Scientist: The target is the RelE/StbE replicon stabilization toxin from Pseudomonadota.

Target sequence: MTLALNFSCQAIKFIVKLPPKQYKQVVSTVFTLLKNPKPHDSKLLKGSKENNLRVDIGEYRIVYREENGEILIIVIGKRNDDHVYKITGRKK

Starting minibinder: SEEEDNRFIDLVNDVLLLLDEDDTEEFDRKFDELQSLYEKYIVKRYKITRNLIDFLRELAEKHAKEIKDPEKRARMERRIREFIGYLEEVRRRQ

Structure prediction before any mutation:
Amino acid sequence: MTLALNFSCQAIKFIVKLPPKQYKQVVSTVFTLLKNPKPHDSKLLKGSKENNLRVDIGEYRIVYREENGEILIIVIGKRNDDHVYKITGRKK
Amino acid sequence: SEEEDNRFIDLVNDVLLLLDEDDTEEFDRKFDELQSLYEKYIVKRYKITRNLIDFLRELAEKHAKEIKDPEKRARMERRIREFIGYLEEVRRRQ
Repeated sequence: MTLALNFSCQAIKFIVKLPPKQYKQVVSTVFTLLKNPKPHDSKLLKGSKENNLRVDIGEYRIVYREENGEILIIVIGKRNDDHVYKITGRKK
Repeated sequence: SEEEDNRFIDLVNDVLLLLDEDDTEEFDRKFDELQSLYEKYIVKRYKITRNLIDFLRELAEKHAKEIKDPEKRARMERRIREFIGYLEEVRRRQ
């Protein structure tokens, strides 16, 4: 079985704008999802038709999906940004 | 194997931390181990996508701007550019 890690364009642009400490934390968390796609603190994103998951790291939230051994990073944003969260949870 | 996957993830984290440190020999040793592990085992288990390559290139370019020592910057840029080139070749063969 082959695993894949893929990023949306939004996720890439968000990570590369982060200060060094923050992008290392986010990147490290993303790669850790390859070892354990459903860590204890992951949660199913409410209302998602695509079974999207979320994890938090610091003030950031990573919304992702795992299907057939592939990890897709869908959106990364600040944890308390309701507008970004609602847009991603509605259907992207 | 799971053991090799875990070691690879650990090496990625080690290399990320070493980017900010002066110990260029330890960075080279860890990067060599990461490349070797990838070429021998990880390439069969993880699919390389265009978006992953674009991500790595953009992150490497961003980090290079943070390195003030021009000799350290050039050396790290060369290592990372060479590995990205390898990944591009792997992707073309997938």

Colleague: All structures and outcomes here are computed predictions, untested by experiment.

Scientist: What happens with asparagine in place of Leu17 in the binder's first helix, plus glutamine in place of Asn51 and leucine in place of Phe55 in its third?

Colleague: The combination is predicted to be helpful and becomes the parent, the design to beat. Leu17 had no steady partner, whereas Asn17 hydrogen-bonds to target Lys24. Gln51 trades hydrogen bonds to target Asn6 and the Phe7 backbone for packing against Phe7. Leu55 loses target Val27 but keeps Phe7, Ile12 and Ile15, a hydrophobic patch that may suit a smaller side chain. No substitution can take sole credit.

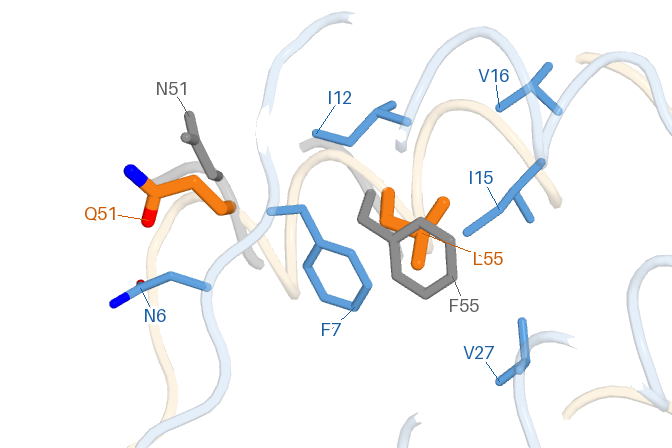
Leucine in place of Phe55 and glutamine in place of Asn51 near target Phe7, Ile12 and Ile15, with old side chains gray, new ones orange and target residues blue. Here and below, any dashes link polar atoms that lie close in one sampled model; a bond that most other predictions lack is treated as absent in the text.

Scientist: And alanine in place of Leu16 in the first helix, with histidine in place of Arg45 in a binder loop?

Colleague: That is predicted to be very harmful, with no reliable binding arrangement. Leu16 only grazed target Val27, and Arg45 bonded backbone to backbone with target Leu3, which histidine could also do. Those contacts leave the loss unexplained.

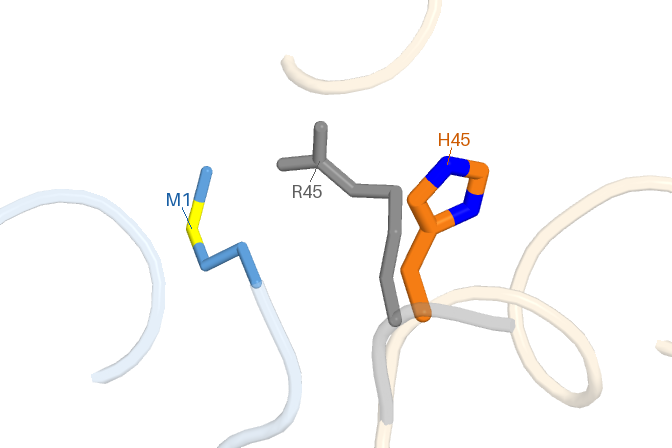
Histidine in place of Arg45, near target Met1.

Scientist: How about glutamine in place of Arg45, with phenylalanine in place of both Leu52 and Leu55 in the third helix?

Colleague: This design is computed to be unfavorable. Gln45 preserves the backbone bond, but both new rings give up target Phe7: Phe52 meets target Phe31, and Phe55 adds target Val27. Together they may be too bulky to settle beside Phe7.

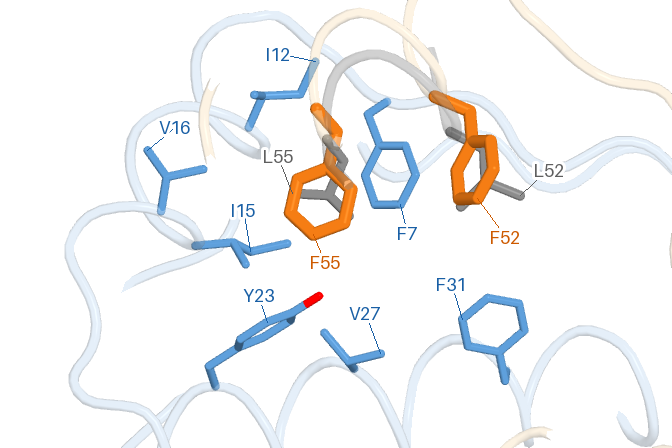
Phenylalanine in place of Leu52 and Leu55, near target Phe7, Val27 and Phe31.

Scientist: What of leucine in place of Asn17, histidine in place of the loop's Tyr46, and asparagine in place of Leu52?

Colleague: They are predicted to be severely harmful, leaving the binder's placement uncertain. In the parent, Asn17 bonds to target Lys24, Tyr46 rests against target Leu3 and Leu34, and Leu52 against target Phe7. Leucine cannot make that side-chain bond, and the other replacements plausibly bring too much polarity to greasy surfaces.

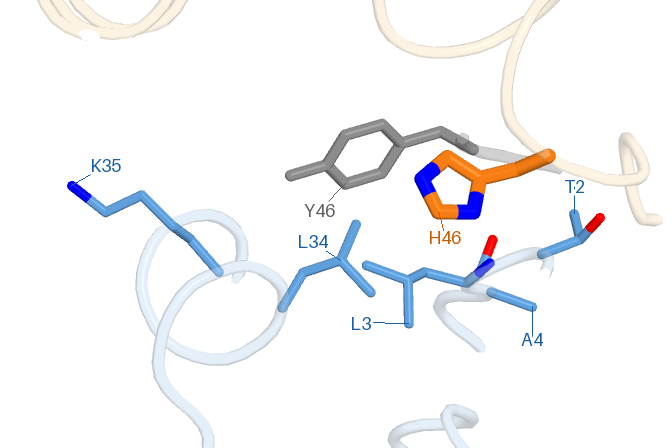
Histidine in place of Tyr46, overlaid on the parent's pose near target Leu3 and Leu34.

Scientist: Suppose we have aspartate in place of Leu16, proline in place of Tyr46 and glutamine in place of Lys47?

Colleague: The result is computed to be highly unfavorable, and no convincing complex emerges. Lys47 lay against target Thr2 and Ala4 and paired its backbone with Leu3. Proline removes the neighboring ring and may distort that pairing, while Asp16 could bring charge near hydrophobic target Val27.

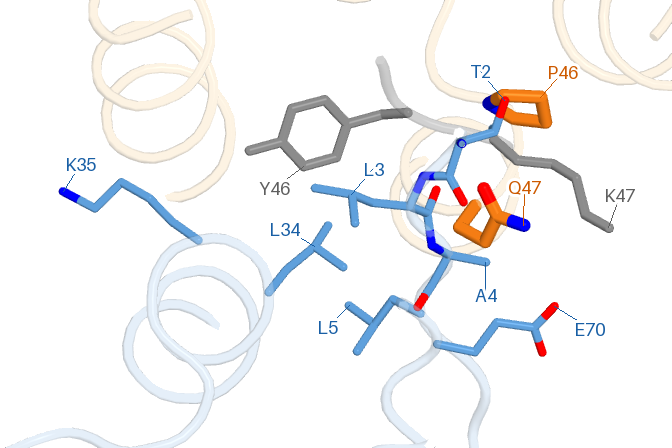
Glutamine in place of Lys47 and proline in place of Tyr46, overlaid on the parent's pose near target Leu3, Ala4 and Leu34.

Scientist: And glutamine in place of both Asn17 and the third helix's Leu59?

Colleague: The pair is predicted to be strongly harmful. Gln17 still touches target Lys24 but loses the hydrogen bond. Gln59 keeps leucine's partners, target Val16 and Tyr23, and adds a bond to the target's Leu18 backbone. That bond may not repay the cost of putting an amide against a nonpolar surface.

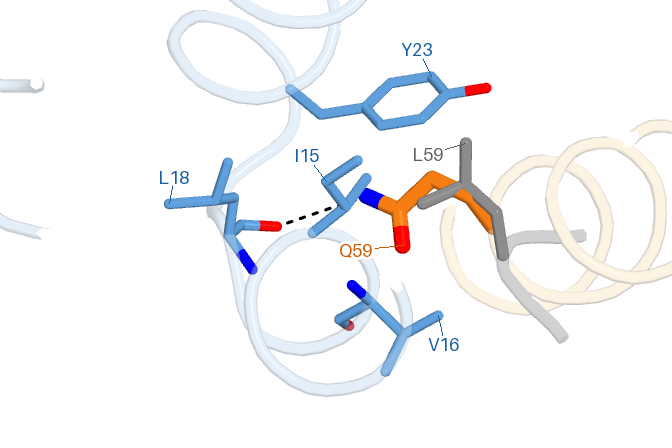
Glutamine in place of Leu59, near target Val16, Leu18 and Tyr23.

Scientist: What about tryptophan in place of Asp5 in the first helix, with phenylalanine in place of Leu55 and leucine in place of Glu58 in the third?

Colleague: These are computed to be unfavorable. Position 5 moves from target Lys35 to Leu3, Phe55 swaps target Ile12 for Val27 and Phe31, and Leu58 leans more firmly on target Val16. The binder shifts, and its loop loses hydrogen bonds to the backbone of target Leu3 and Leu5, perhaps outweighing the new packing.

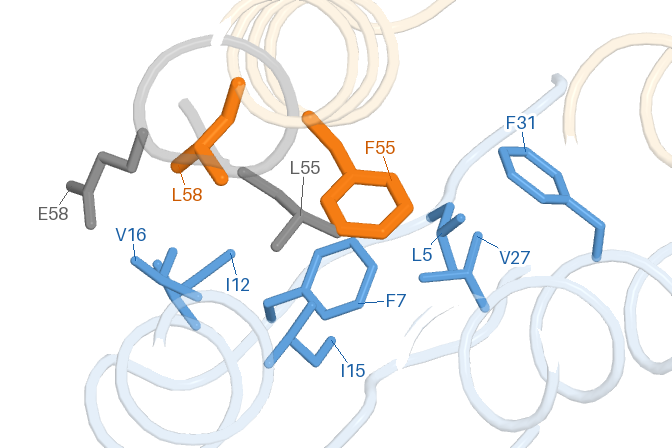
Phenylalanine in place of Leu55 and leucine in place of Glu58, near target Phe7, Val16 and Phe31.

Scientist: How does tryptophan in place of Leu55 fare alongside leucine in place of His63, further along that helix?

Colleague: It is predicted to be very harmful. Trp55 abandons target Phe7, Ile12 and Ile15 for Val27, Phe31 and a hydrogen bond to Tyr23, suggesting it is too large for leucine's site. Leu63 loses histidine's contact with target Tyr23.

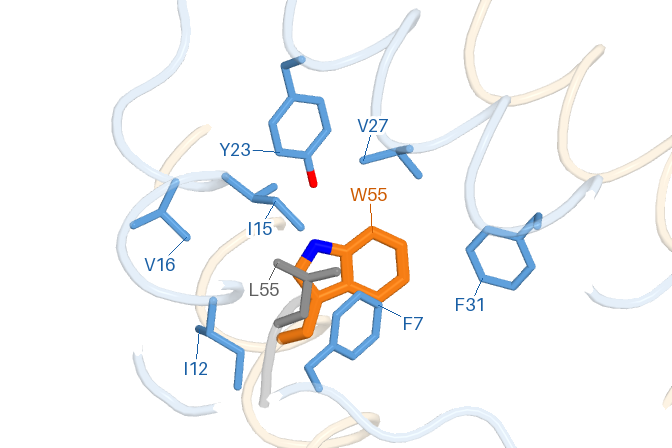
Tryptophan in place of Leu55, near target Phe7, Tyr23, Val27 and Phe31.

Scientist: Consider isoleucine in place of Arg45, asparagine in place of Gln51 and lysine in place of Leu59.

Colleague: That set is computed to be strongly unfavorable, with no dependable pose. The parent uses these positions to engage the target's Leu3 backbone, Phe7, and Val16 with Tyr23, respectively. A charge at the nonpolar site of Leu59 is a plausible culprit, though it is not isolated.

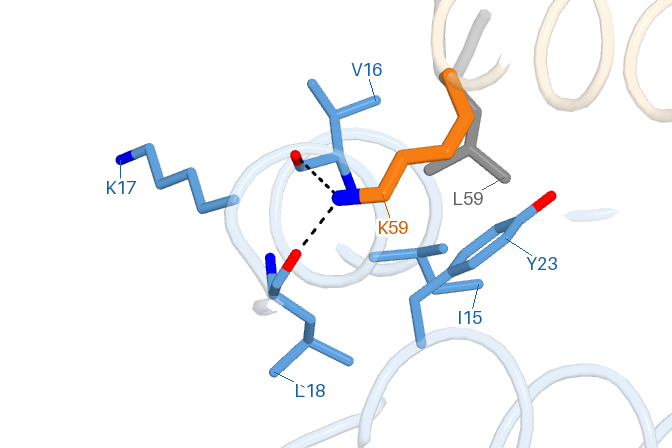
Lysine in place of Leu59, near target Val16 and Tyr23.

Scientist: What comes of tyrosine in place of Ile9 in the first helix, with phenylalanine in place of both Gln51 and Asp54 in the third?

Colleague: They are predicted to be highly harmful. Each ring extends its predecessor's reach on the target: Tyr9 adds Thr32 to Phe31, Phe51 adds Leu5 and Phe31 to Phe7, and Phe54 spreads from Ile12 to Ile15 and Val16. Yet the binder moves and its Thr49 loses the bond to target Leu5, so the bulk may be displacing the loop.

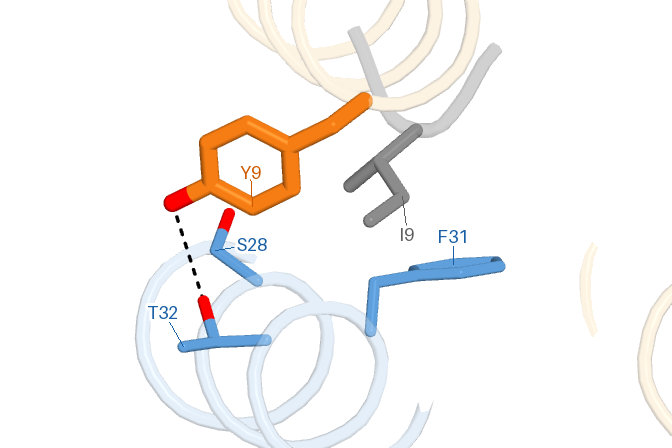
Tyrosine in place of Ile9, near target Phe31 and Thr32.

Scientist: And isoleucine in place of the first helix's Asn6, tyrosine in place of Glu58 and tryptophan in place of His63?

Colleague: This design is computed to be very unfavorable. Ile6 touches target Lys35 without asparagine's hydrogen bond, Tyr58 presses more closely on target Ile12 and Val16, and Trp63 retains target Tyr23. Losing a polar partner for the lysine may matter, but hardly explains so large a drop.

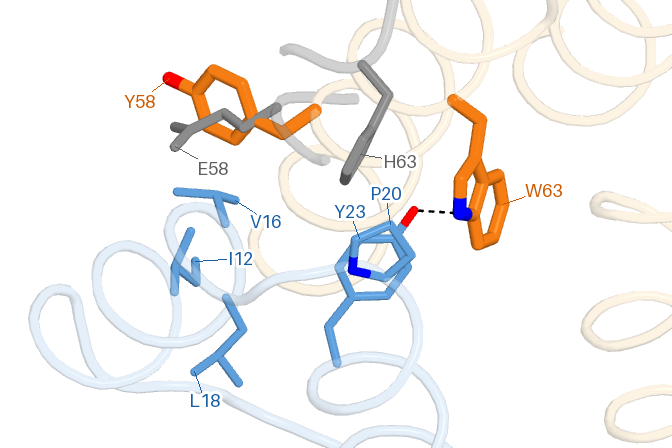
Tryptophan in place of His63 and tyrosine in place of Glu58, near target Ile12, Val16 and Tyr23.

Scientist: What about leucine in place of Asn13 in the first helix, with valine in place of Glu58?

Colleague: These are predicted to be harmless, making no real difference, so the parent stays. Both original residues only brushed the target. Leu13 now meets target Ser28 and Phe31, and Val58 meets target Val16, but the extra hydrophobic contact brings no evident gain.

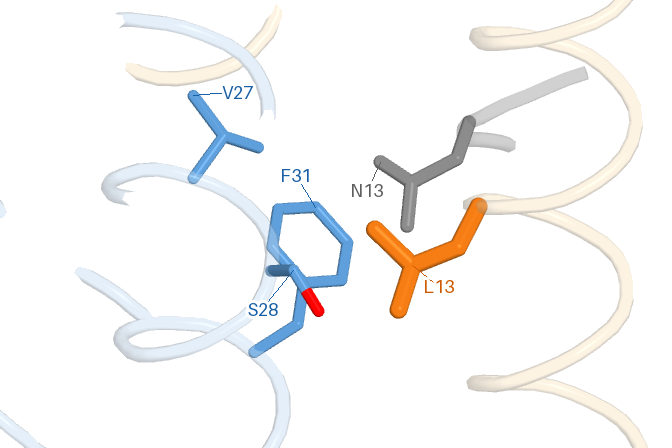
Leucine in place of Asn13, near target Ser28 and Phe31.

Scientist: Take asparagine in place of Asp5, lysine in place of Leu52 and arginine in place of the third helix's Lys62.

Colleague: The combination is predicted to be severely harmful, and the binder finds no trustworthy position. Asp5 lay against target Lys35, Leu52 against target Phe7, and Lys62 against target Val16. Arginine is a conservative swap, so I suspect the new charge beside Phe7 more.

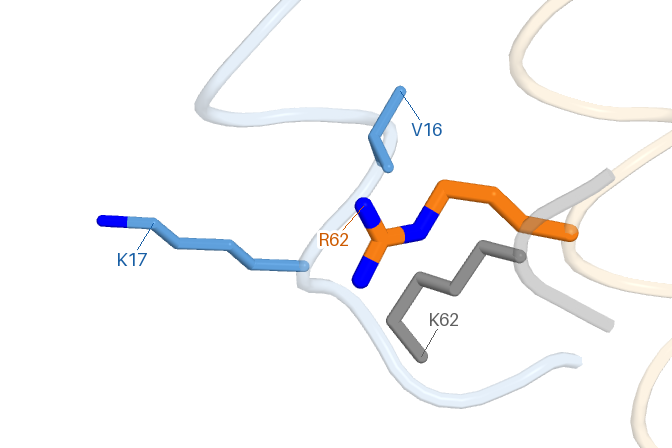
Arginine in place of Lys62, overlaid on the parent's pose near target Val16 and Lys17.

Scientist: How about aspartate in place of Asn6, alanine in place of Leu52 and arginine in place of His63?

Colleague: Together they are computed to be favorable, and all carry into a new parent. Asp6 turns the hydrogen bond with target Lys35 into a salt bridge. Ala52 only skims target Leu5 and Phe7, and Arg63 lets go of target Tyr23, while binder Phe8 gains target Phe31. Charge pairing may help, as may a small nonpolar residue that leaves its neighbors room.

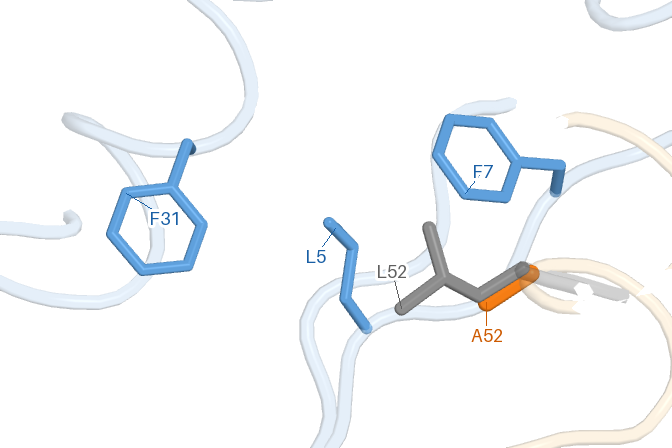
Alanine in place of Leu52, near target Leu5, Phe7 and Phe31.

Scientist: What follows from phenylalanine in place of Asn17, asparagine in place of Gln51 and phenylalanine in place of Leu55?

Colleague: That is predicted to be harmful. Phe17, like asparagine in this parent, only grazes target Lys24. Asn51 bonds to the target's Phe7 backbone but gives up glutamine's packing against Asn6, Phe7 and Ile12, which may be the cost. Phe55 adds target Val27, yet again belongs to a poorer design.

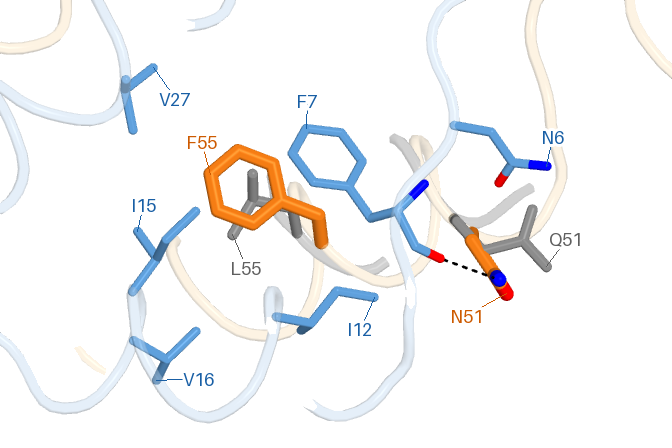
Phenylalanine in place of Leu55 and asparagine in place of Gln51, near target Phe7, Ile12 and Val27.

Scientist: And arginine in place of Ile42 in the loop, with methionine in place of Ile84 in the fourth helix?

Colleague: The pair is predicted to be helpful and gives the new parent. Neither position steadily touches the target, before or after, so any effect is presumably indirect. Elsewhere, the salt bridge to target Lys35 passes from binder Asp6 to Asp10, but the contacts offer no clear explanation.

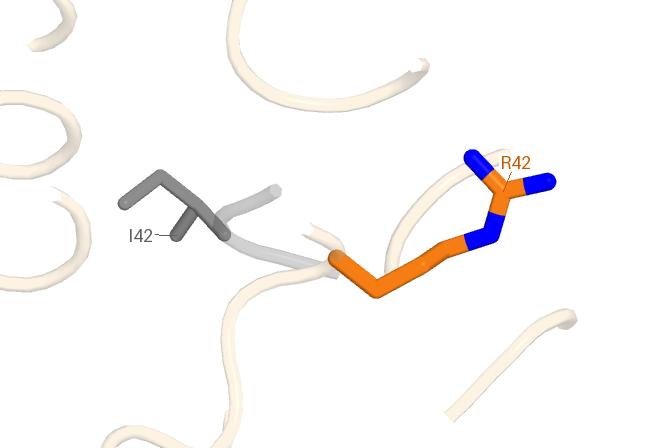
Arginine in place of Ile42, with the old binder overlaid on the new pose and no target residue close enough to draw.

Scientist: What about lysine in place of Arg45, with aspartate in place of both Glu58 and Glu66 in the third helix?

Colleague: Although each keeps its charge, the set is computed to be highly unfavorable. Lys45 loses the backbone bond to target Leu3, the shorter Asp58 leaves target Val16, and Asp66 remains peripheral. Binder Tyr46 and Lys47 also lose target Leu34 and Ala4, suggesting a loosened loop.

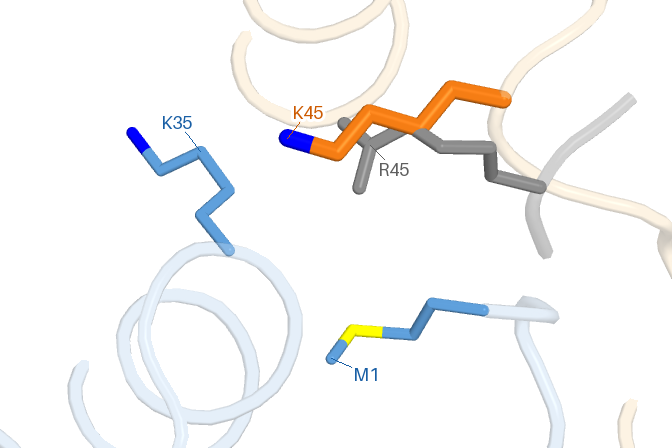
Lysine in place of Arg45, near target Met1 and Lys35.

Scientist: And phenylalanine in place of Ile9, glutamate in place of the loop's Thr49 and aspartate in place of Glu66?

Colleague: They are predicted to be very harmful, with no credible docking. Ile9 nestled against target Phe31 and Lys35, where a ring may crowd. Thr49 bonded to the target's Leu5 backbone, a role glutamate may fill poorly. Glu66 merely brushed target Pro20.

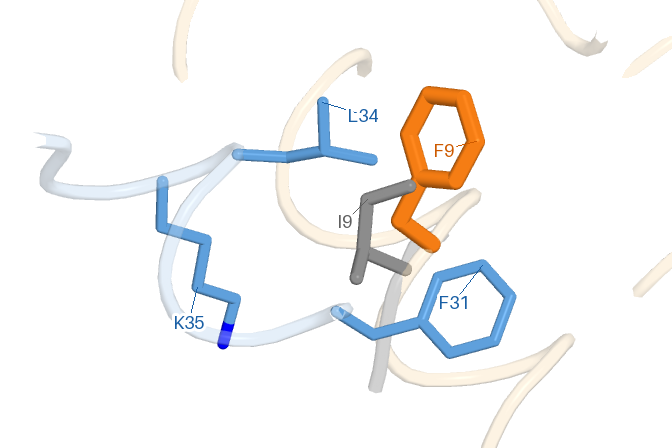
Phenylalanine in place of Ile9, near target Phe31, Leu34 and Lys35.

Scientist: Which design comes out best overall?

Colleague: The parent that gained Arg42 and Met84, which also carries Asp6, Asn17, Gln51, Ala52, Leu55 and Arg63. It is predicted to be far better than the start, with a confidently modelled interface.

Its sequence: SEEEDDRFIDLVNDVLNLLDEDDTEEFDRKFDELQSLYEKYRVKRYKITRQAIDLLRELAEKRAKEIKDPEKRARMERRIREFMGYLEEVRRRQ

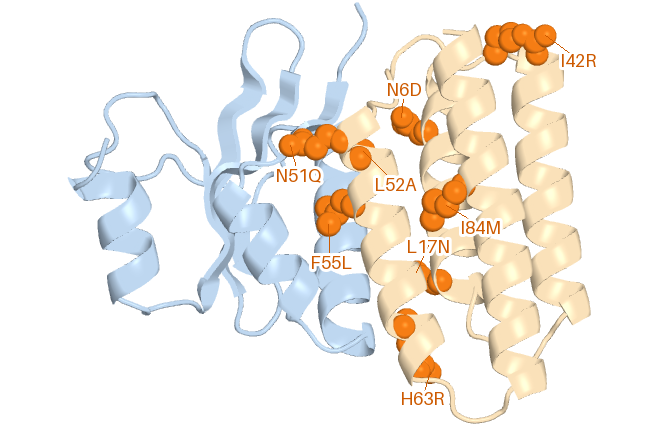
The whole final complex, with the target pale blue, the binder pale orange and side chains differing from the start as orange spheres.

Scientist: So what does this target want from a binder?

Colleague: The predictions favor a loop whose Arg45, Lys47 and Thr49 hydrogen-bond to the backbone of target Leu3 and Leu5, with aromatic Tyr46 against target Leu34. In the third helix, they favor leucine at 55 against target Phe7 and Ile15, leucine at 59 against target Val16 and Tyr23, glutamine at 51 and a small nonpolar residue at 52. In the first helix, compact hydrophobic Ile9 and Val12 cover target Phe31, with Asp6 and Asp10 near target Lys35. Binder Asn17 and Asp20 supply polar partners for target Lys24.

Because substitutions always came in groups, these preferences are inferences. They argue against aromatic rings at 9, 51, 52 and 55, polar or charged side chains at 52 and 59, and anything that pulls the loop off the target's backbone.